# Reshaping a nanobody against an IS110-like transposase domain

The target is a transposase IS110-like N-terminal domain-containing protein from Pseudomonadota.

Target sequence: MQNVTLIGIDLGKHSFHVHCQDKHGNALLRKKFSRTQLIHFLGSCQAATVVMEACSGAQFMARQIADLGHEPKLIYPQFVRPFVKSNKNDFVDAEAICEAASRPSMRFVKPRRQWPPCIGSGTR

Starting nanobody, numbered sequentially along the chain: QVQLVESGGGLVQAGGSLRLSCAASRSSFGPIRMGWYRQAPGKQRELVADIAYNGRTDYADSVKGRFTIARDNAKNTAYLQMNSLKPEDTAVYYCNARSLGGGYEDLWGQGTQVTVSS

In silico complex, binder last:
């Protein structure tokens, strides 16, 4: 996805709902992924800002997103709520995350620093 | 099983160049991030350069402008071009790959000696 600059991910238990936007805020893609499919999708994308709610598992996902070459950002859930629309589609939360992330005054939670690789033993 | 096959290295005069290669032999998902660390005698292993799956790079300050890391995702291979080598670059260079296969795991190569003479 060459024109994607902002990716909102709603982290579910079994699936991940994704909403992608260009630099002008135009929606480019809405798709549900498994974890493996999500990692492959993100690996095929040019560097983008990837935003999620700060919830269980978000820090681990943020580390993987950074390793794929993106900039992960986390938003406290209470700051996403005002942007959740009343319509009942599976992407409403992912879209709300992108909308929240687009606010000029949004304060992001910093992802924890990625742990360095293990050092001191060879492969095999 | 994923294995890292390293090549390159050797002895070179200061100002010279070397190119290291590191190929992941196989993976269900391929490595997410590849790179090199180096270790000189009596020192801790330090990052030299790494490259994310989408090509975003990071370099140690001591090698910026002299070393270039690149990758070929079709071959699951990373390359480290080392130019303007200095005696201070003498170390064992270890390929590192971070893989999604079976879990989020670090893989290490056997290491390759680079020796830069004055």
């Amino acid at each position: 996805m060459q024109n994607v600059t902002l990716i909102g991910i709603d982290l579910g238990k079994h699936s991940f709902h994704v909403h992608c936007q260009d630099k002008h805020g135009n929606a480019l893609l809405r798709k549900k992924f498994s974890r493996t499919q999500l990692i492959h999708f993100l690996g095929s994308c040019q560097a983008a800002t990837v935003v999620m709610e700060a919830c269980s598992g978000a820090q681990f996902m943020a580390r993987q997103i950074a390793d794929l070459g993106h900039e992960p950002k986390l938003i406290y859930p209470q700051f996403v709520r005002p942007f959740v629309k009343s319509n009942k589609n599976d992407f409403v939360d992912a879209e709300a995350i992108c909308e929240a992330a687009s606010r000029p005054s949004m304060r992001f939670v910093k992802p924890r620093r990625q742990w360095p690789p293990c050092i001191g033993s060879g492969t095999r | 099983q994923v294995q890292l096959v390293e090549s390159g290295g050797g002895l070179v005069q200061a100002g010279g160049s070397l190119r290291l290669s590191c190929a992941a032999s196989r993976s269900s998902f391929g490595p997410i991030r590849m790179g090199w660390y180096r270790q000189a005698p009596g020192k801790q292993r330090e990052l030299v350069a790494d490259i994310a799956y989408n090509g975003r790079t990071d370099y140690a300050d001591s090698v910026k402008g002299r070393f270039t890391i690149a990758r070929d995702n079709a071959k699951n291979t990373a390359y480290l071009q080392m130019n303007s080598l200095k005696p201070e670059d003498t170390a064992v260079y270890y390929c590192n790959a971070r893989s999604l296969g079976g879990g989020y795991e670090d893989l290490w190569g056997q290491g390759t000696q680079v020796t830069v003479s004055s």

All structures and binding effects here are computed predictions, so experiments might tell a different story.

## 1. S99T and G101E

Q: Neither S99 nor G101, in the binder's CDR3 loop, steadily touches the target. Is S99T plus G101E beneficial, detrimental or neutral?

A: Predicted beneficial, and this mutant becomes the working design. T99 makes no lasting contact, but E101 meets target I39 and hydrogen-bonds to H40. Binder P31 settles against target I39, H40 and G43, while binder I32 leaves target D67 and L68. The glutamate's reach plausibly helps, though neither substitution is tested alone.

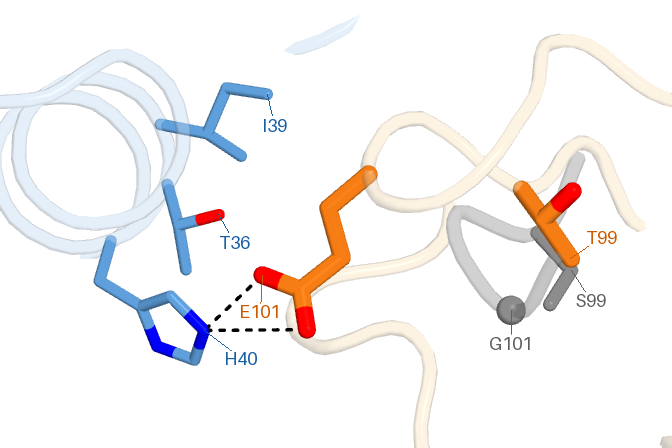
G101E and S99T near target T36, I39 and H40, with the old binder overlaid on the new pose, old side chains gray, new ones orange and target residues blue. Dashes in these pictures mark polar contacts in a single prediction; the description keeps to bonds found in a majority of the models.

## 2. R56L and L100D

Q: R56 in CDR2 hydrogen-bonds to the backbone of target G69. Binder L100 rests against target D67 and L68, its backbone bonding to Q64. After R56L and L100D, how well does the nanobody bind?

A: About as well as before, by prediction, so neither is kept. In a shifted pose, L56 still touches target G69, while D100 meets target I39 and hydrogen-bonds to Q64. Gains and losses may cancel.

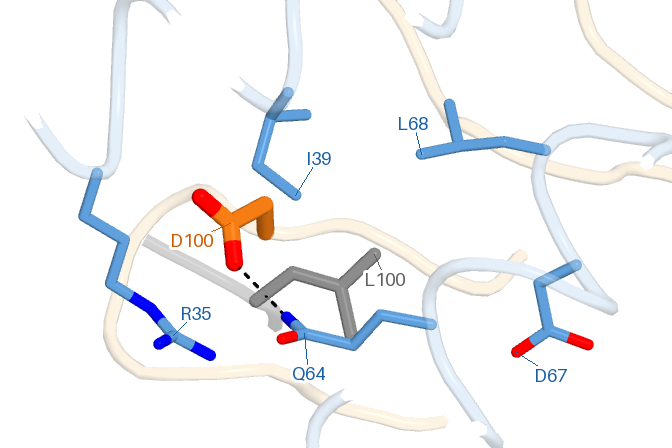
L100D beside target I39, Q64, D67 and L68.

## 3. R33T

Q: R33 in CDR1 lies against target D67 and hydrogen-bonds to the backbones of A66 and D67. Verdict on R33T?

A: Strongly detrimental in the prediction, and discarded. No reliable bound arrangement emerges. Threonine is probably too short to reach the backbone at this end of the target helix.

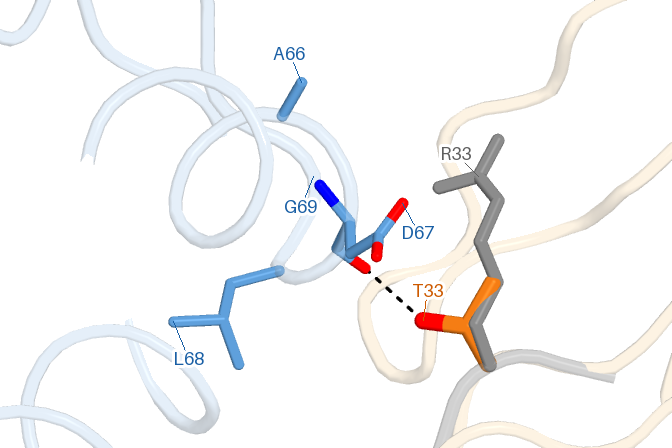
R33T with target A66, D67, L68 and G69.

## 4. L100S

Q: Binder L100 contacts target Q64, D67 and L68. Which label fits L100S: beneficial, detrimental or neutral?

A: Predicted neutral, so leucine stays. Serine only grazes target I39 and Q64, but the binder moves and its I32 takes up the contacts with target D67 and L68, perhaps compensating.

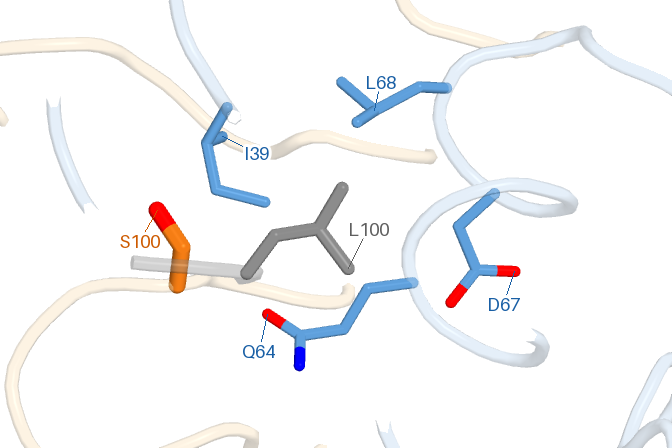
L100S among target I39, Q64, D67 and L68.

## 5. N54H

Q: N54 in CDR2 hydrogen-bonds to the target backbone at C45 and L68. How well does the N54H mutant bind?

A: Less well, the prediction suggests, so asparagine stays. Histidine bonds to the backbones of target L42, G43, C45 and L68, but binder P31 loses its hold on target I39, H40 and G43. Accommodating the ring may cost more than the added bonds return.

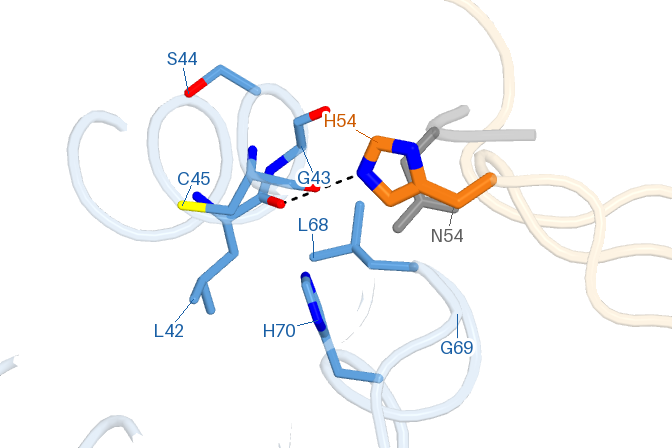
N54H near target L42, G43, C45 and L68.

## 6. A52L

Q: A52 in CDR2 sits against target L68. What is the verdict on A52L?

A: Predicted to be highly detrimental, and dropped. The modelled complex is too uncertain to read contacts from. Leucine likely overfills a space suited to a methyl group.

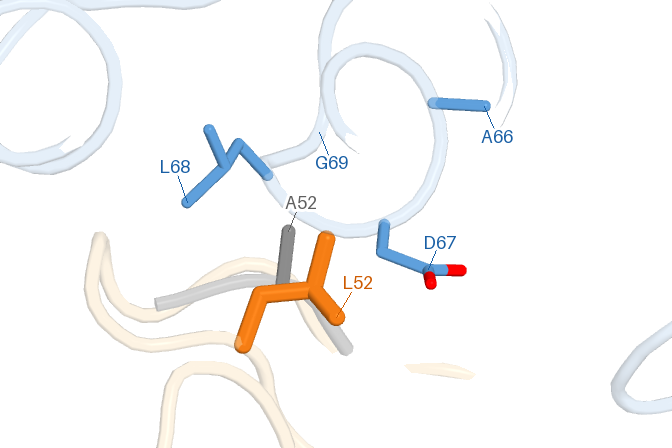
A52L with target A66, D67, L68 and G69.

## 7. Y104Q

Q: Y104 in CDR3 lies along target F60, R63 and Q64, hydrogen-bonding to R63 and D67. Does Y104Q help, hurt or change little?

A: It is predicted to hurt, so tyrosine stays. The binder repositions, and glutamine retains only the contact with target F60. A broad aromatic ring probably covers this helix face better than a slender amide.

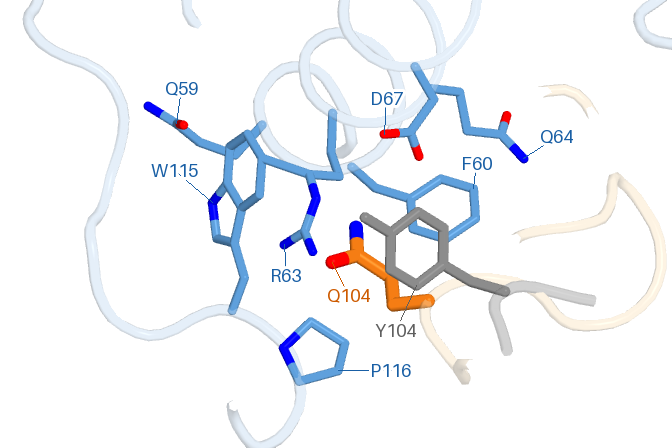
Y104Q beside target F60, R63, Q64 and D67.

## 8. R98V

Q: R98 in CDR3 forms a salt bridge with target D67 and bonds to the backbone of W115, though it sits near the target's like-charged R63. How is binding after R98V?

A: Expected to be weaker, so arginine stays. Valine just brushes target D67 in an altered pose. Binder R33 picks up a salt bridge to that aspartate, but neither this nor relief from repulsion appears to cover the loss.

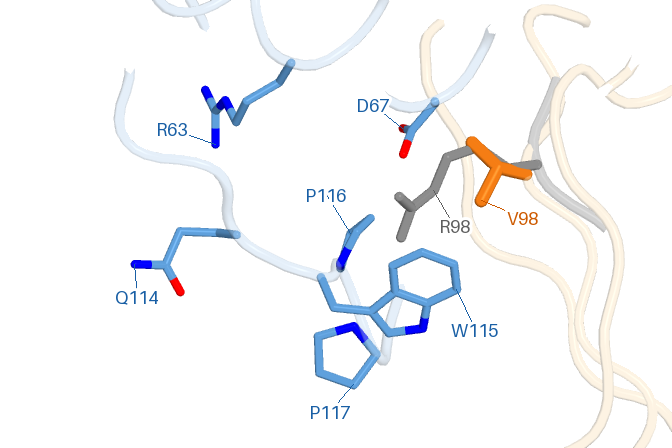
R98V near target R63, D67 and W115.

## 9. L100I

Q: Binder L100 still leans on target D67 and L68, with a backbone hydrogen bond to Q64. Verdict on L100I?

A: Predicted beneficial, and it joins the working design. Isoleucine preserves those contacts and also nestles against target I39 and Q64, although binder E101 loses some contact with target H40. Branching closer to the backbone may fit better between the two target helices.

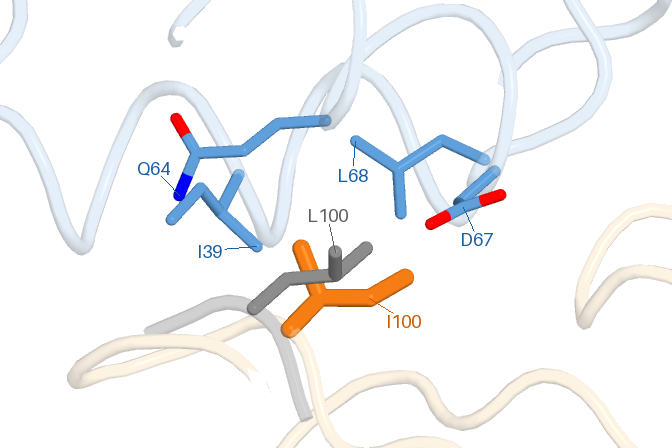
L100I among target I39, Q64, D67 and L68.

## 10. E105Q

Q: E105 in CDR3 has no consistent partner on the target. Is E105Q beneficial, detrimental or neutral?

A: Neutral by prediction, and not adopted. Glutamine finds no partner either, and binder I100 slips off target I39. The charge here seems to matter little.

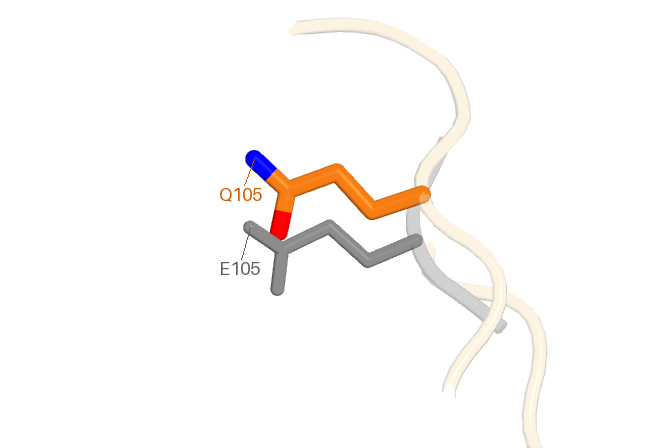
E105Q, with no target residue close enough to draw.

## 11. R56Q

Q: Binder R56 now simply rests against target G69. After R56Q, how well does the nanobody bind?

A: Better than before, according to the prediction, and the working design takes Q56. It keeps the contact with target G69, while binder framework residue W108 gains one with target I119. The local contacts do not explain the improvement.

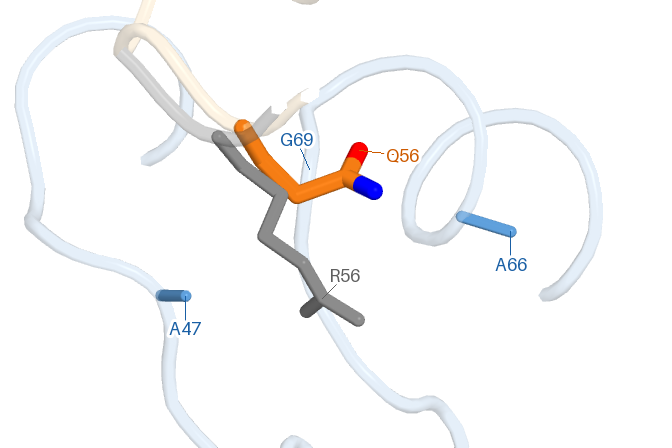
R56Q near target A47, A66 and G69.

## 12. R33Q and D106N

Q: Binder R33 touches target D67 and hydrogen-bonds to its backbone, while D106 in CDR3 meets target P117. Verdict on R33Q with D106N?

A: A large predicted loss, so both are dropped. In a rearranged complex, Q33 touches target D67 without the hydrogen bond, and N106 moves to target P116. Given R33T, losing arginine is the likelier cause, but D106N may contribute.

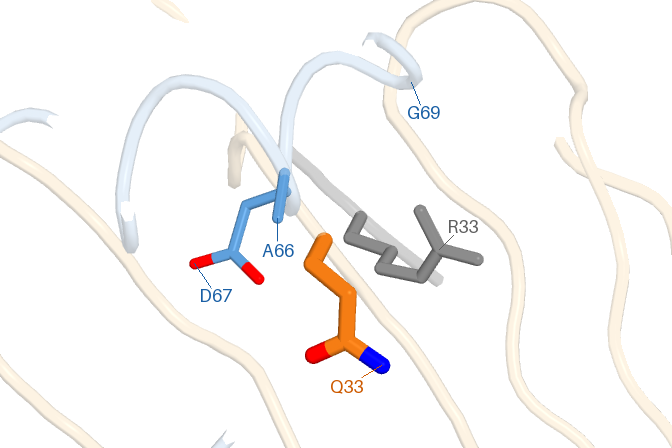
R33Q beside target A66, D67 and G69.

## 13. E105D

Q: Binder E105 remains without a lasting target contact. Which label suits E105D: beneficial, detrimental or neutral?

A: Predicted neutral, so glutamate stays. The shorter acid is also unengaged, though the binder moves and its W108 leaves target I119. This position again looks tolerant.

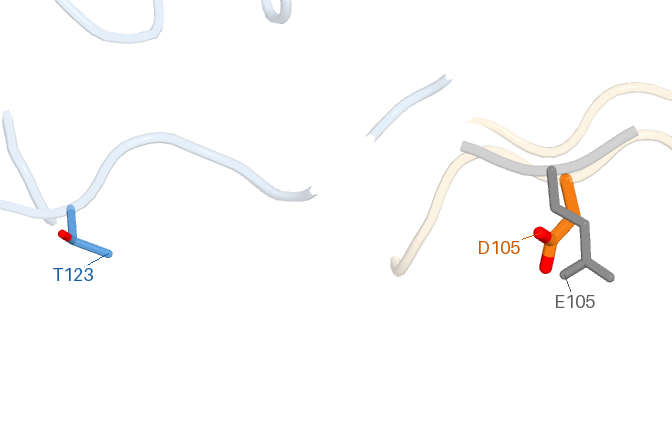
E105D with target T123.

## 14. I100L

Q: Binder I100 contacts target I39, Q64, D67 and L68. How well does the nanobody bind after the reversal I100L?

A: Less well, by prediction, so isoleucine stays. Leucine keeps the backbone hydrogen bond but loses the snug fit against target I39 and Q64. As these side chains are isomers, shape is the likely difference.

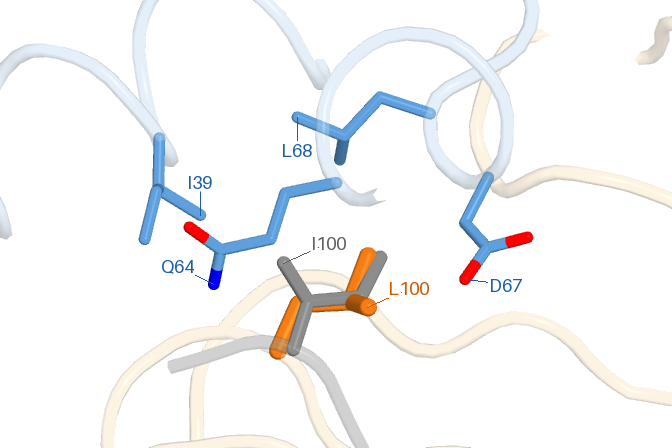
I100L among target I39, Q64, D67 and L68.

## 15. Y53F

Q: Y53 in CDR2 lies over target G43. Verdict on Y53F?

A: Computed as neutral, leaving the working design unchanged. Phenylalanine makes the same contact, suggesting that the hydroxyl adds little.

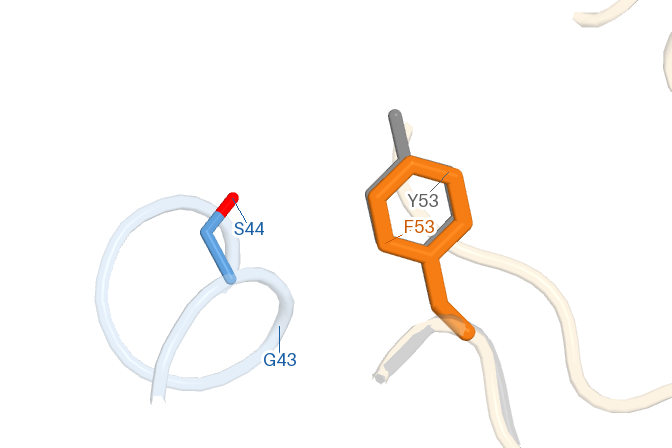
Y53F beside target G43 and S44.

## 16. I100H

Q: Binder I100 bridges target I39 and the helix carrying Q64, D67 and L68. Is I100H beneficial, detrimental or neutral?

A: Predicted neutral, and not kept. Histidine touches target Q64, hydrogen-bonds to D67 and, through its backbone, bonds to target R35. These polar interactions may offset the lost hydrophobic contact.

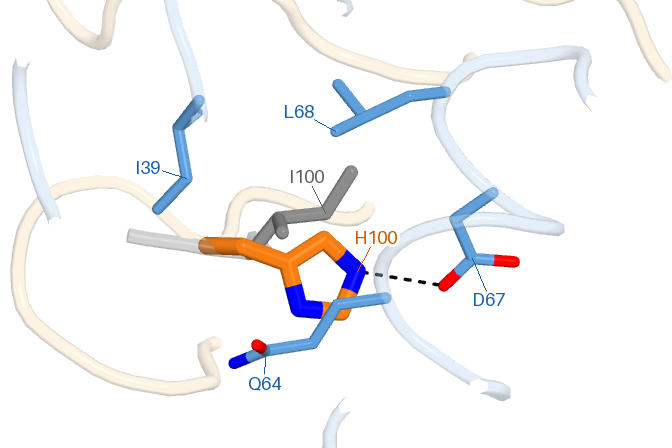
I100H among target I39, Q64, D67 and L68.

## 17. P31H and D106Q

Q: P31 in CDR1 contacts target I39, H40, G43 and L68, and binder D106 meets target P117. How is binding after P31H and D106Q?

A: Expected to be much the same, so neither carries forward. H31 has no stable contact, and Q106 skims target C118. As the binder shifts, its I32 replaces I100 against target D67 and L68, possibly cushioning the losses.

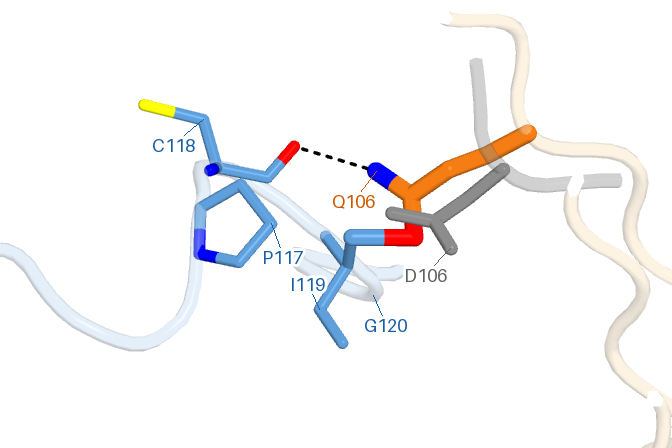
D106Q near target P117, C118, I119 and G120.

## 18. P31R and Y53L

Q: Binder P31 sits against target I39, H40, G43 and L68, sharing G43 with binder Y53. Verdict on P31R with Y53L?

A: Severely detrimental in the prediction, and both are discarded. R31 finds no steady partner, L53 touches target G43 and L68, and the displaced binder loses I100's contacts with target Q64 and D67. That disruption may explain the drop, but neither substitution can be singled out.

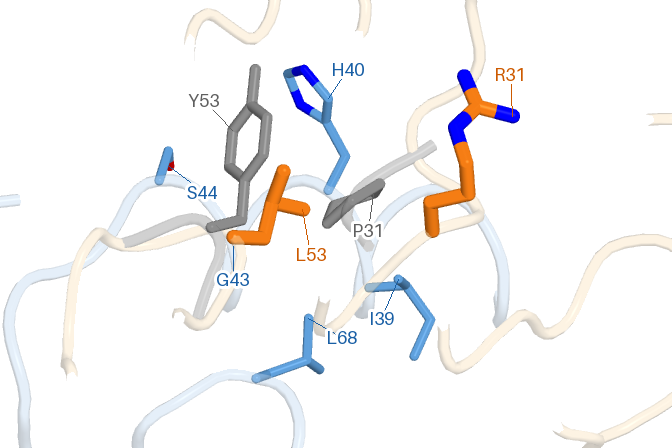
Y53L and P31R near target I39, H40, G43 and L68.

## What this target wants from a binder

The best design carries R56Q, S99T, L100I and G101E. It has a confidently modelled interface and is predicted to bind far better than the starting nanobody.

Final sequence: QVQLVESGGGLVQAGGSLRLSCAASRSSFGPIRMGWYRQAPGKQRELVADIAYNGQTDYADSVKGRFTIARDNAKNTAYLQMNSLKPEDTAVYYCNARTIEGGYEDLWGQGTQVTVSS

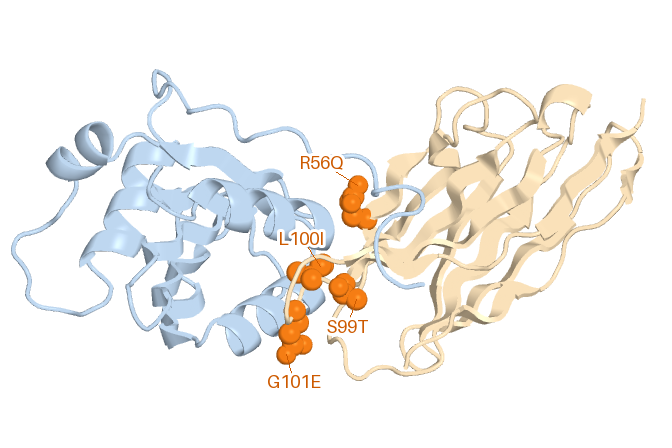
The final complex, with the target pale blue, the binder pale orange and the side chains that differ from the start as orange spheres.

The predictions favor a binder that grips the helix end around target D67 and L68. That means arginine at binder position 33 to reach the backbone, arginine at 98 for the salt bridge, a small residue at 52 and a compact hydrogen-bonding asparagine at 54. Tyrosine at 104 covers target F60 and R63 farther along the helix.

At binder position 100, isoleucine is preferred to leucine, apparently because it also reaches target I39, and histidine is a comparable polar option. Glutamate at 101, tested only alongside T99, supplies a hydrogen bond to target H40. Glutamine is favored over arginine at 56, while 53 and 105 tolerate conservative substitutions.

The predictions argue against shortening the arginines at 33 and 98, adding bulk at 52 or 54, removing the ring at 104, or combining R31 with L53.